# A nanobody against a bacterial amino acid transporter

The target is a protein listed as an amino acid transporter from a Phycisphaerae bacterium, possibly just one domain of it. The site combines a helical stretch near its N-terminus with neighboring loops and strands.

Target sequence: MDFSDFQPALFAATVMNAFEPPWCIAGGWAIDLWLGRLTRNHADVEVAIFREDQITLRDFLHDWTFRAIAADGTPRVLRDRQLLMLPVHELQARNRQGREIEFLLNECDTVDWIYRRDARIRWPRDAWTVRGAFGVPVLVPHLVLLYKSKSPRPQDELDFRTAVPELAPELRRWLAEALRLANVHHPWLQQLI

Starting nanobody: EVQLQESGGGLVQAGGSLRLSCAASGSNITILFAGWYRQAPGKQREVVAVIIGETLDYYVDSVKGRFTISRDNAKNTVYLQMNSLKPEDTAVYYCNVFLLGRGLRSEWGKGTLVTVSS

Predicted complex (target, then binder):
Amino acid sequence: MDFSDFQPALFAATVMNAFEPPWCIAGGWAIDLWLGRLTRNHADVEVAIFREDQITLRDFLHDWTFRAIAADGTPRVLRDRQLLMLPVHELQARNRQGREIEFLLNECDTVDWIYRRDARIRWPRDAWTVRGAFGVPVLVPHLVLLYKSKSPRPQDELDFRTAVPELAPELRRWLAEALRLANVHHPWLQQLI
Amino acid sequence: EVQLQESGGGLVQAGGSLRLSCAASGSNITILFAGWYRQAPGKQREVVAVIIGETLDYYVDSVKGRFTISRDNAKNTVYLQMNSLKPEDTAVYYCNVFLLGRGLRSEWGKGTLVTVSS
């Protein structure tokens, strides 16, 4: 396993190491860090934080330029100290050297991580991450796959096929129950049971 | 267990230079990449410089051109050369490293104090 293969995620993790609130690598990089190998090419590094910490994040990365990603995918310039509310959940951050991190605003209450698309789907807040390769905190794989399940692109289907065999049976069951709440006919269900 | 020791801080006049060291000790150590961080009183700890592999480095804008991060794998040591110091560089400086097979340490050390007088 060559650390240079993970350079974009390792850069983001090193930057975020000084960020005091909870954070983790998310998306496809989280799957590969969890598996300890590259399974495909990845474009952007995604980092998850809780929505309540968005201002702390912008103060922390005060040298970076932030844009909110509107529902249509278009970046929009933020007003000073503007609070982002649902349905907006993505921030694009770019430094002057051209490095970019996509921040994903996750929902929670005092005890649970809460799925933004269906608040009945919850996971313990203090267990929403696991340590991946190089000790990098990553969003637990069953939550990564839950996000990817909405309208899976080809790379999301690959991530699912690669990750599911490595998931513990209880986590496969958890993911199946979560998917059934949204769609009892979800195509991934046959591979989770 | 891997131990990190920051050193090289001190009192220096504006325009001066200091070289900080971060020595990693323990068994089976290989440093993959490293970061230097600083924390001024009442402020959040911030990243100052990052080195990844042999050729990639990053600096926060306020220190770019003045600070240089480097490492010596034979000595398991990471350095921060700080030139043209300004009073706003006054802070406690910390390092952290990603180690092969060990990952990023979750605990911060005591750091090394840099005080830049005007």
């Amino acid at each position: 396993m060559d650390f240079s293969d993970f350079q974009p995620a390792l850069f983001a993790a090193t930057v975020m190491n000084a960020f005091e609130p909870p954070w983790c690598i998310a998306g496809g990089w989280a799957i590969d860090l969890w598996l300890g190998r590259l399974t495909r090419n990845h474009a952007d590094v995604e980092v998850a934080i809780f929505r309540e910490d968005q201002i702390t994040l912008r103060d922390f990365l005060h040298d970076w330029t932030f844009r909110a990603i509107a529902a249509d995918g278009t970046p929009r310039v933020l007003r000073d100290r503007q609070l982002l509310m649902l349905p907006v959940h993505e921030l694009q951050a770019r430094n002057r050297q051209g490095r970019e991190i996509e921040f994903l605003l996750n929902e929670c209450d005092t005890v649970d991580w809460i799925y933004r698309r269906d608040a009945r789907i919850r996971w313990p807040r203090d267990a929403w991450t696991v340590r991946g390769a190089f000790g990098v905190p990553v969003l637990v794989p069953h939550l990564v796959l839950l996000y990817k399940s909405k309208s899976p692109r080809p790379q999301d289907e690959l991530d699912f096929r690669t990750a599911v065999p490595e998931l513990a049976p209880e986590l496969r069951r958890w993911l199946a129950e979560a998917l059934r709440l949204a769609n009892v006919h979800h195509p991934w269900l046959q591979q989770l049971i | 267990e891997v131990q990190l020791q920051e050193s090289g801080g001190g009192l220096v006049q504006a325009g001066g230079s200091l070289r900080l060291s971060c020595a990693a000790s323990g068994s089976n150590i290989t440093i993959l990449f490293a970061g230097w961080y600083r924390q001024a009183p009442g402020k959040q700890r911030e990243v100052v410089a990052v080195i990844i592999g042999e050729t990639l480095d990053y600096y926060v804008d306020s220190v770019k051109g003045r600070f240089t991060i480097s490492r010596d794998n034979a000595k398991n040591t990471v350095y921060l050369q700080m030139n043209s110091l300004k009073p706003e560089d006054t802070a406690v400086y910390y390092c952290n490293v990603f180690l092969l097979g060990r990952g990023l340490r979750s605990e911060w050390g005591k750091g090394t104090l840099v005080t830049v007088s005007s």

Numbering runs sequentially along each chain, without an antibody scheme. All structures and binding outcomes here are computed, and none is measured. Each round makes replacements in the binder's working design, the best so far, and is compared with it.

## The CDR2 and CDR3 margins

Round 1. What does G to S at position 53 do? This CDR2 glycine grazes target F3.

Result: Predicted binding is about the same, and the working design stays. Serine only brushes target Q7, apparently adding little.

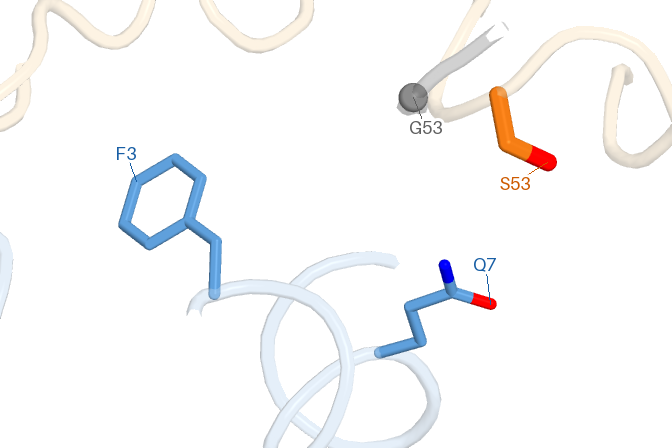
G to S at position 53 near target F3 and Q7, with the old side chain gray, the new one orange and target residues blue. Each close-up shows one of several predicted models, with close polar atoms joined by dashes; the description keeps to bonds found in a majority of the models.

Round 2. What about L to S at position 104? This CDR3 leucine makes a backbone-to-backbone hydrogen bond with target F134.

Result: A predicted gain, and S104 joins the working design. Serine gives up that bond and only skims target G135, so the contacts do not explain the improvement.

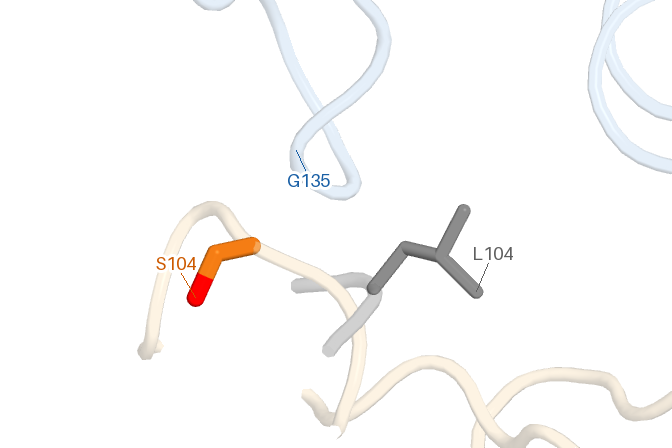
L to S at position 104 near target G135, with the old binder laid onto the new pose.

## Contacts around the target's helix

Round 3. How does Y to F at position 58 fare? This CDR2 tyrosine rests against target F11 and Q97 and hydrogen-bonds to target N95.

Result: A large predicted loss, with no reliable bound structure. Phenylalanine lacks only the hydroxyl, suggesting that a polar partner for target N95 matters.

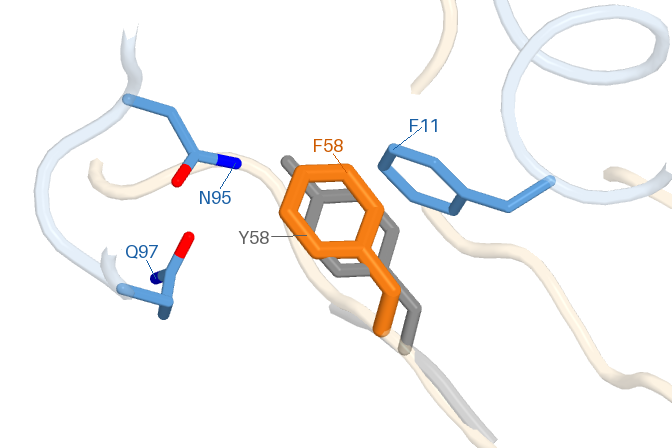
Y to F at position 58, with target F11, N95 and Q97.

Round 4. What follows from L to Y at position 32? This CDR1 leucine lies against target F3 and F134.

Result: The replacement is predicted to be harmless but no help, and is not kept. Tyrosine contacts target F3 but not F134, so its extra bulk seems to buy nothing.

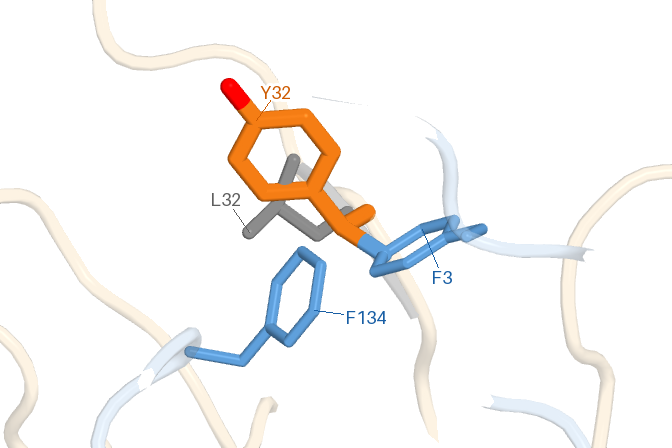
L to Y at position 32, with target F3 and F134.

Round 5. What does N to L at position 96 do? This CDR3 asparagine hydrogen-bonds to target N17.

Result: The design is predicted to bind far more weakly, and its placement is uncertain. Leucine is similar in size but nonpolar, probably a poor neighbor for the target's amide.

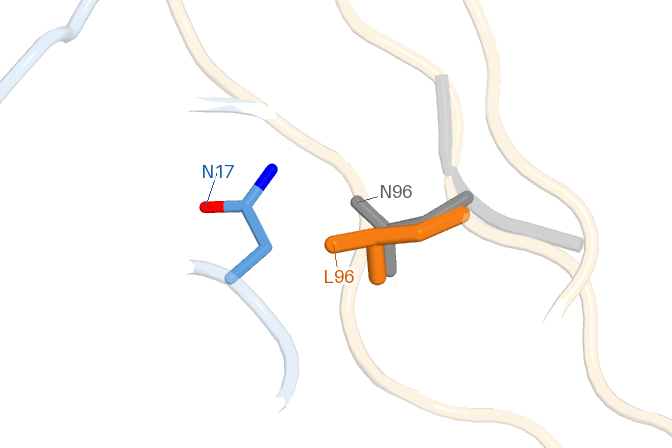
N to L at position 96, with target N17.

Round 6. What about L to S at position 56 together with D to T at position 57? In CDR2, the leucine leans on target Q7, while the aspartate has no lasting target contact.

Result: Predicted binding hardly changes, and neither is kept. Binder S56 just reaches target Q7, and T57 has no lasting contact either. Binder R102 now meets target G132, perhaps offsetting the reduced packing.

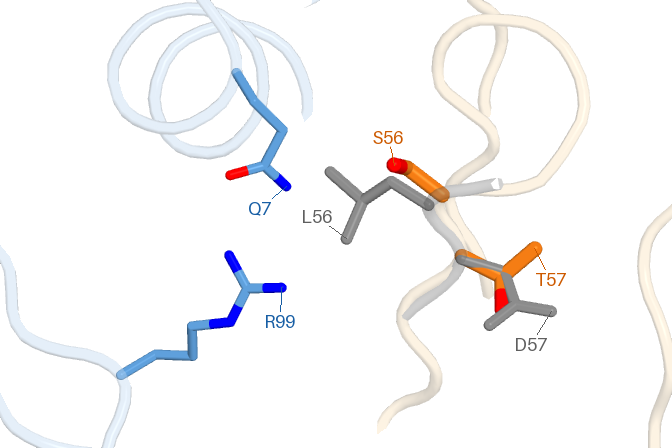
L to S at position 56 and D to T at position 57, with target Q7 and R99.

Round 7. How does F to L at position 98 fare? This CDR3 ring sits against target N17.

Result: The replacement is predicted to be very harmful, leaving no dependable docking arrangement. Leucine is also hydrophobic, so the ring's size or flat shape probably matters.

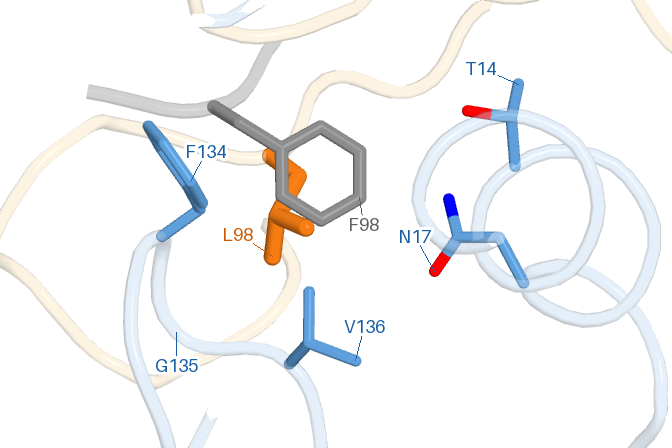
F to L at position 98, with target T14, N17, F134, G135 and V136.

## The CDR2 loop

Round 8. What does D to T at position 57 do alone? The aspartate makes no consistent contact with the target.

Result: A large predicted loss, and the binder cannot be placed with confidence. Contacts do not explain it. The same replacement is tolerated alongside binder S56, so the two neighbors may jointly influence loop shape.

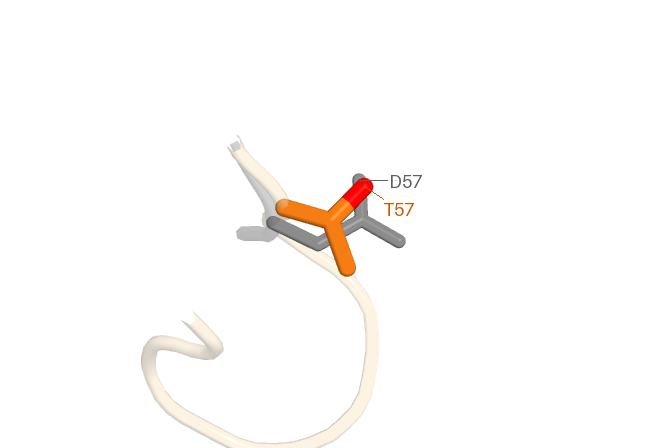
D to T at position 57, with no target residue close enough to be drawn.

Round 9. What does G to S at position 53 do with binder S104 present? The glycine still grazes target F3.

Result: This time the design is predicted to bind more weakly. Serine again brushes target Q7, while binder framework residue Q44 loses contact with target F60. That distant change may reflect a shift of the whole binder.

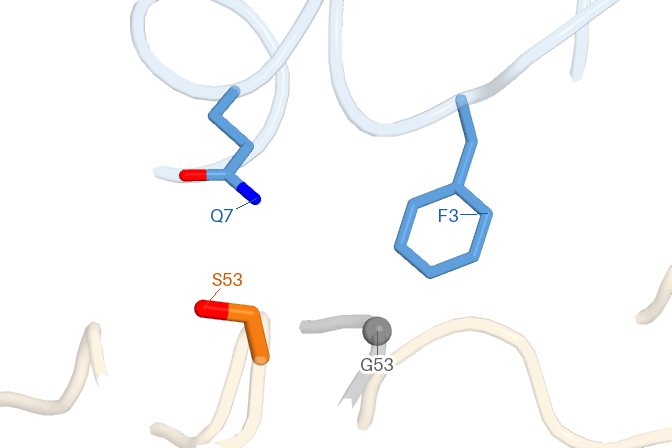
G to S at position 53, with target F3 and Q7.

## The hydrophobic patch under CDR1 and CDR2

Round 10. What follows from L to W at position 32? The leucine touches target F3 and F134.

Result: The predicted loss is large. Tryptophan contacts target F3 but not F134, and binder F33 also comes to touch F3. Tyrosine loses the same contact harmlessly, so tryptophan's greater bulk is the likelier problem.

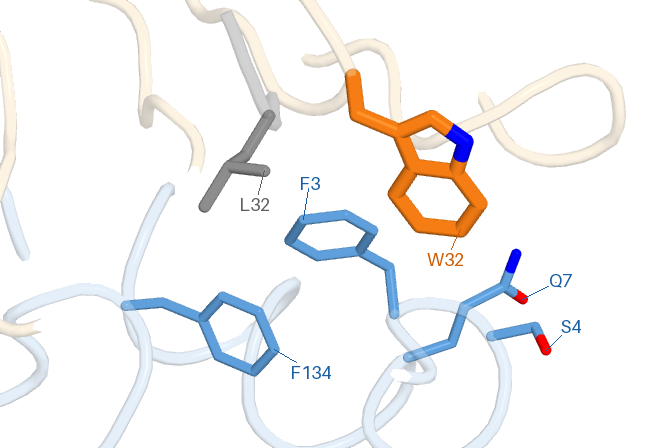
L to W at position 32, with target F3, S4, Q7 and F134.

Round 11. What about F to W at position 33 with G to K at position 35? The phenylalanine nestles against target L10 and F134, and the glycine lightly touches target T14.

Result: The pair is predicted to be very harmful, and no convincing complex emerges. Both add bulk, and lysine may bury a charge, but their effects cannot be separated.

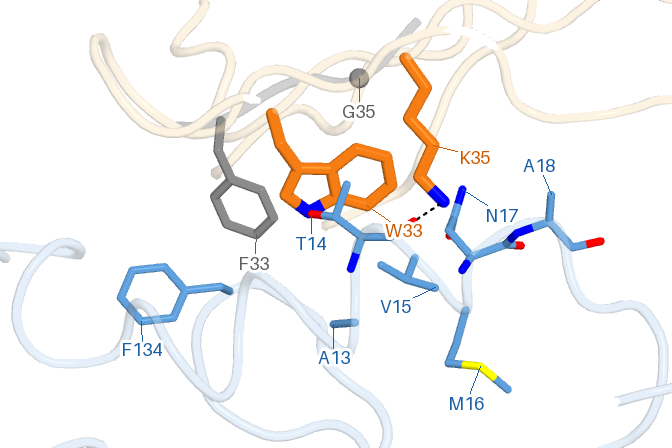
F to W at position 33 and G to K at position 35, with target residues including T14, N17 and F134.

Round 12. How does I to K at position 52 fare? This CDR2 isoleucine fits against target F3, L10 and F11.

Result: Much weaker binding is predicted, without a trustworthy bound structure. These three nonpolar side chains probably offer lysine's charge no partner.

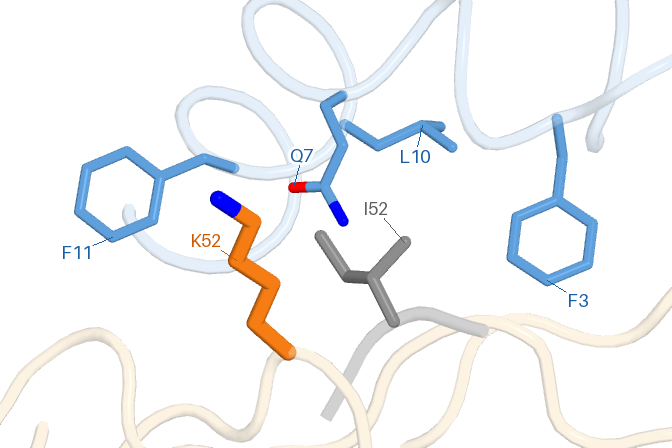
I to K at position 52, with target F3, Q7, L10 and F11.

## The helix face and its polar rim

Round 13. What do V to S at position 50 and Y to R at position 59 do together? The valine touches target T14, and the tyrosine's backbone hydrogen-bonds to target Q97.

Result: There is no clear predicted change, so neither is carried forward. Binder S50 stays against target T14 and adds a hydrogen bond to it. Binder R59 keeps the backbone bond, which needs no particular side chain. Binder F33 and L56 gain contacts with target T14 and S4 respectively, while binder I52 loses target F11. These changes may cancel out.

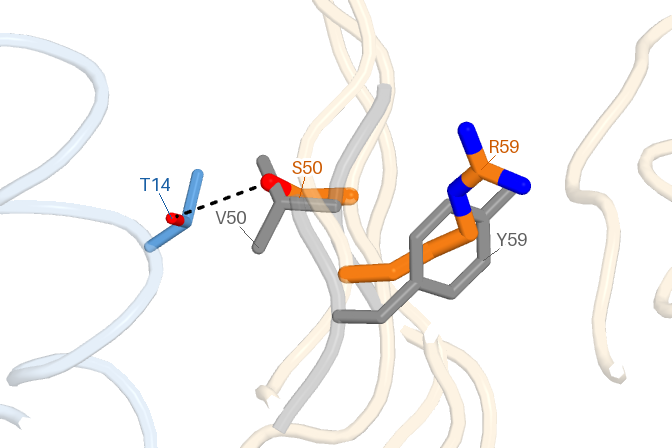
V to S at position 50 and Y to R at position 59, with target T14.

Round 14. What about Y to D at position 58? The tyrosine contacts target F11 and Q97 and hydrogen-bonds to target N95.

Result: The design is predicted to bind more tightly, and D58 enters the working design. Aspartate keeps those contacts, adding a hydrogen bond to target Q97 and a salt bridge to target R99. Binder V50 reaches target F11, and binder D61 trades a hydrogen bond to target Q97 for a backbone one to target D63. Taken with the phenylalanine result, this suggests that polar pairing matters more here than a ring.

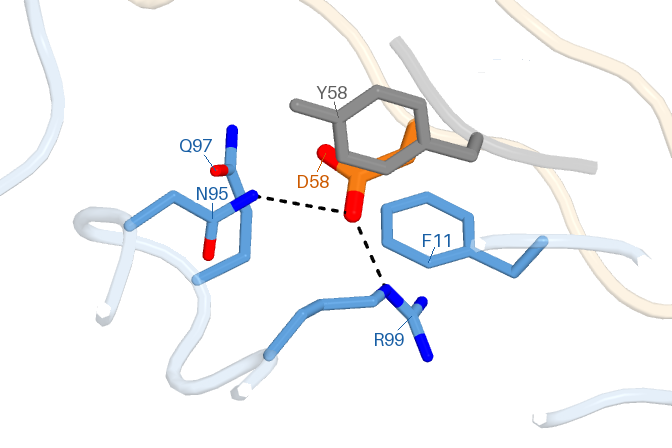
Y to D at position 58, with target F11, N95, Q97 and R99.

Round 15. What follows from L to Y at position 32 with F to A at position 33? The leucine touches target F3 and F134, and the phenylalanine touches target L10 and F134.

Result: A large predicted gain, and both are kept. Binder Y32 hydrogen-bonds to the backbone of target S4 and rests on target S4, L10 and F134, while binder A33 retains L10. Binder I52 gains target T14, and binder F98 gains target L10 and A13. Hydrogen bonds from binder Y59 to target Q97 and binder N96 to target N17 disappear, so neither seems essential. Alanine may make room for tyrosine and a closer fit, but it is never tried alone, so the credit belongs to the pair.

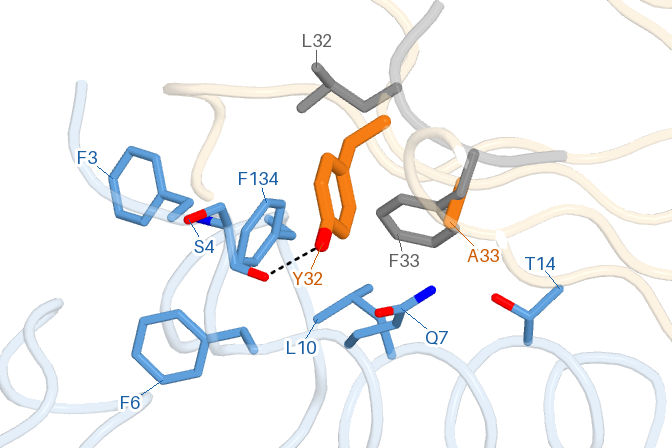
L to Y at position 32 and F to A at position 33, with target residues including S4, L10 and F134.

## What this target wants from a binder

The best design carries Y32, A33, D58 and S104. It is predicted to bind far more tightly than the start, with a confidently modelled interface.

Final nanobody: EVQLQESGGGLVQAGGSLRLSCAASGSNITIYAAGWYRQAPGKQREVVAVIIGETLDDYVDSVKGRFTISRDNAKNTVYLQMNSLKPEDTAVYYCNVFLLGRGSRSEWGKGTLVTVSS

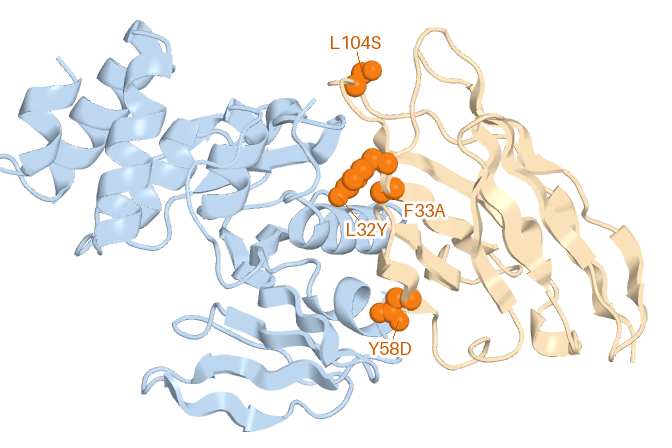
The whole final complex, with the target pale blue, the binder pale orange and side chains that differ from the start as orange spheres.

The predictions favor hydrophobic cover for the target's helix: binder I52 against target L10, F11 and T14, and the ring of binder F98 between the helix and target residues 134 to 136. Beside them, they favor tyrosine at binder position 32 paired with a small alanine at 33. Binder Y37, R45 and W108, never varied, cover target A18.

At the rim, they favor aspartate at binder position 58, facing target N95 and R99. Asparagine is preferred to leucine at binder position 96, and serine to leucine at 104, though the latter is unexplained.

They disfavor lysine at binder position 52, leucine at 98, phenylalanine at 58, tryptophan at 32, and W33 combined with K35. Binder G53 and D57 are best left alone, since replacing them can bring a predicted loss despite their minimal contact with the target.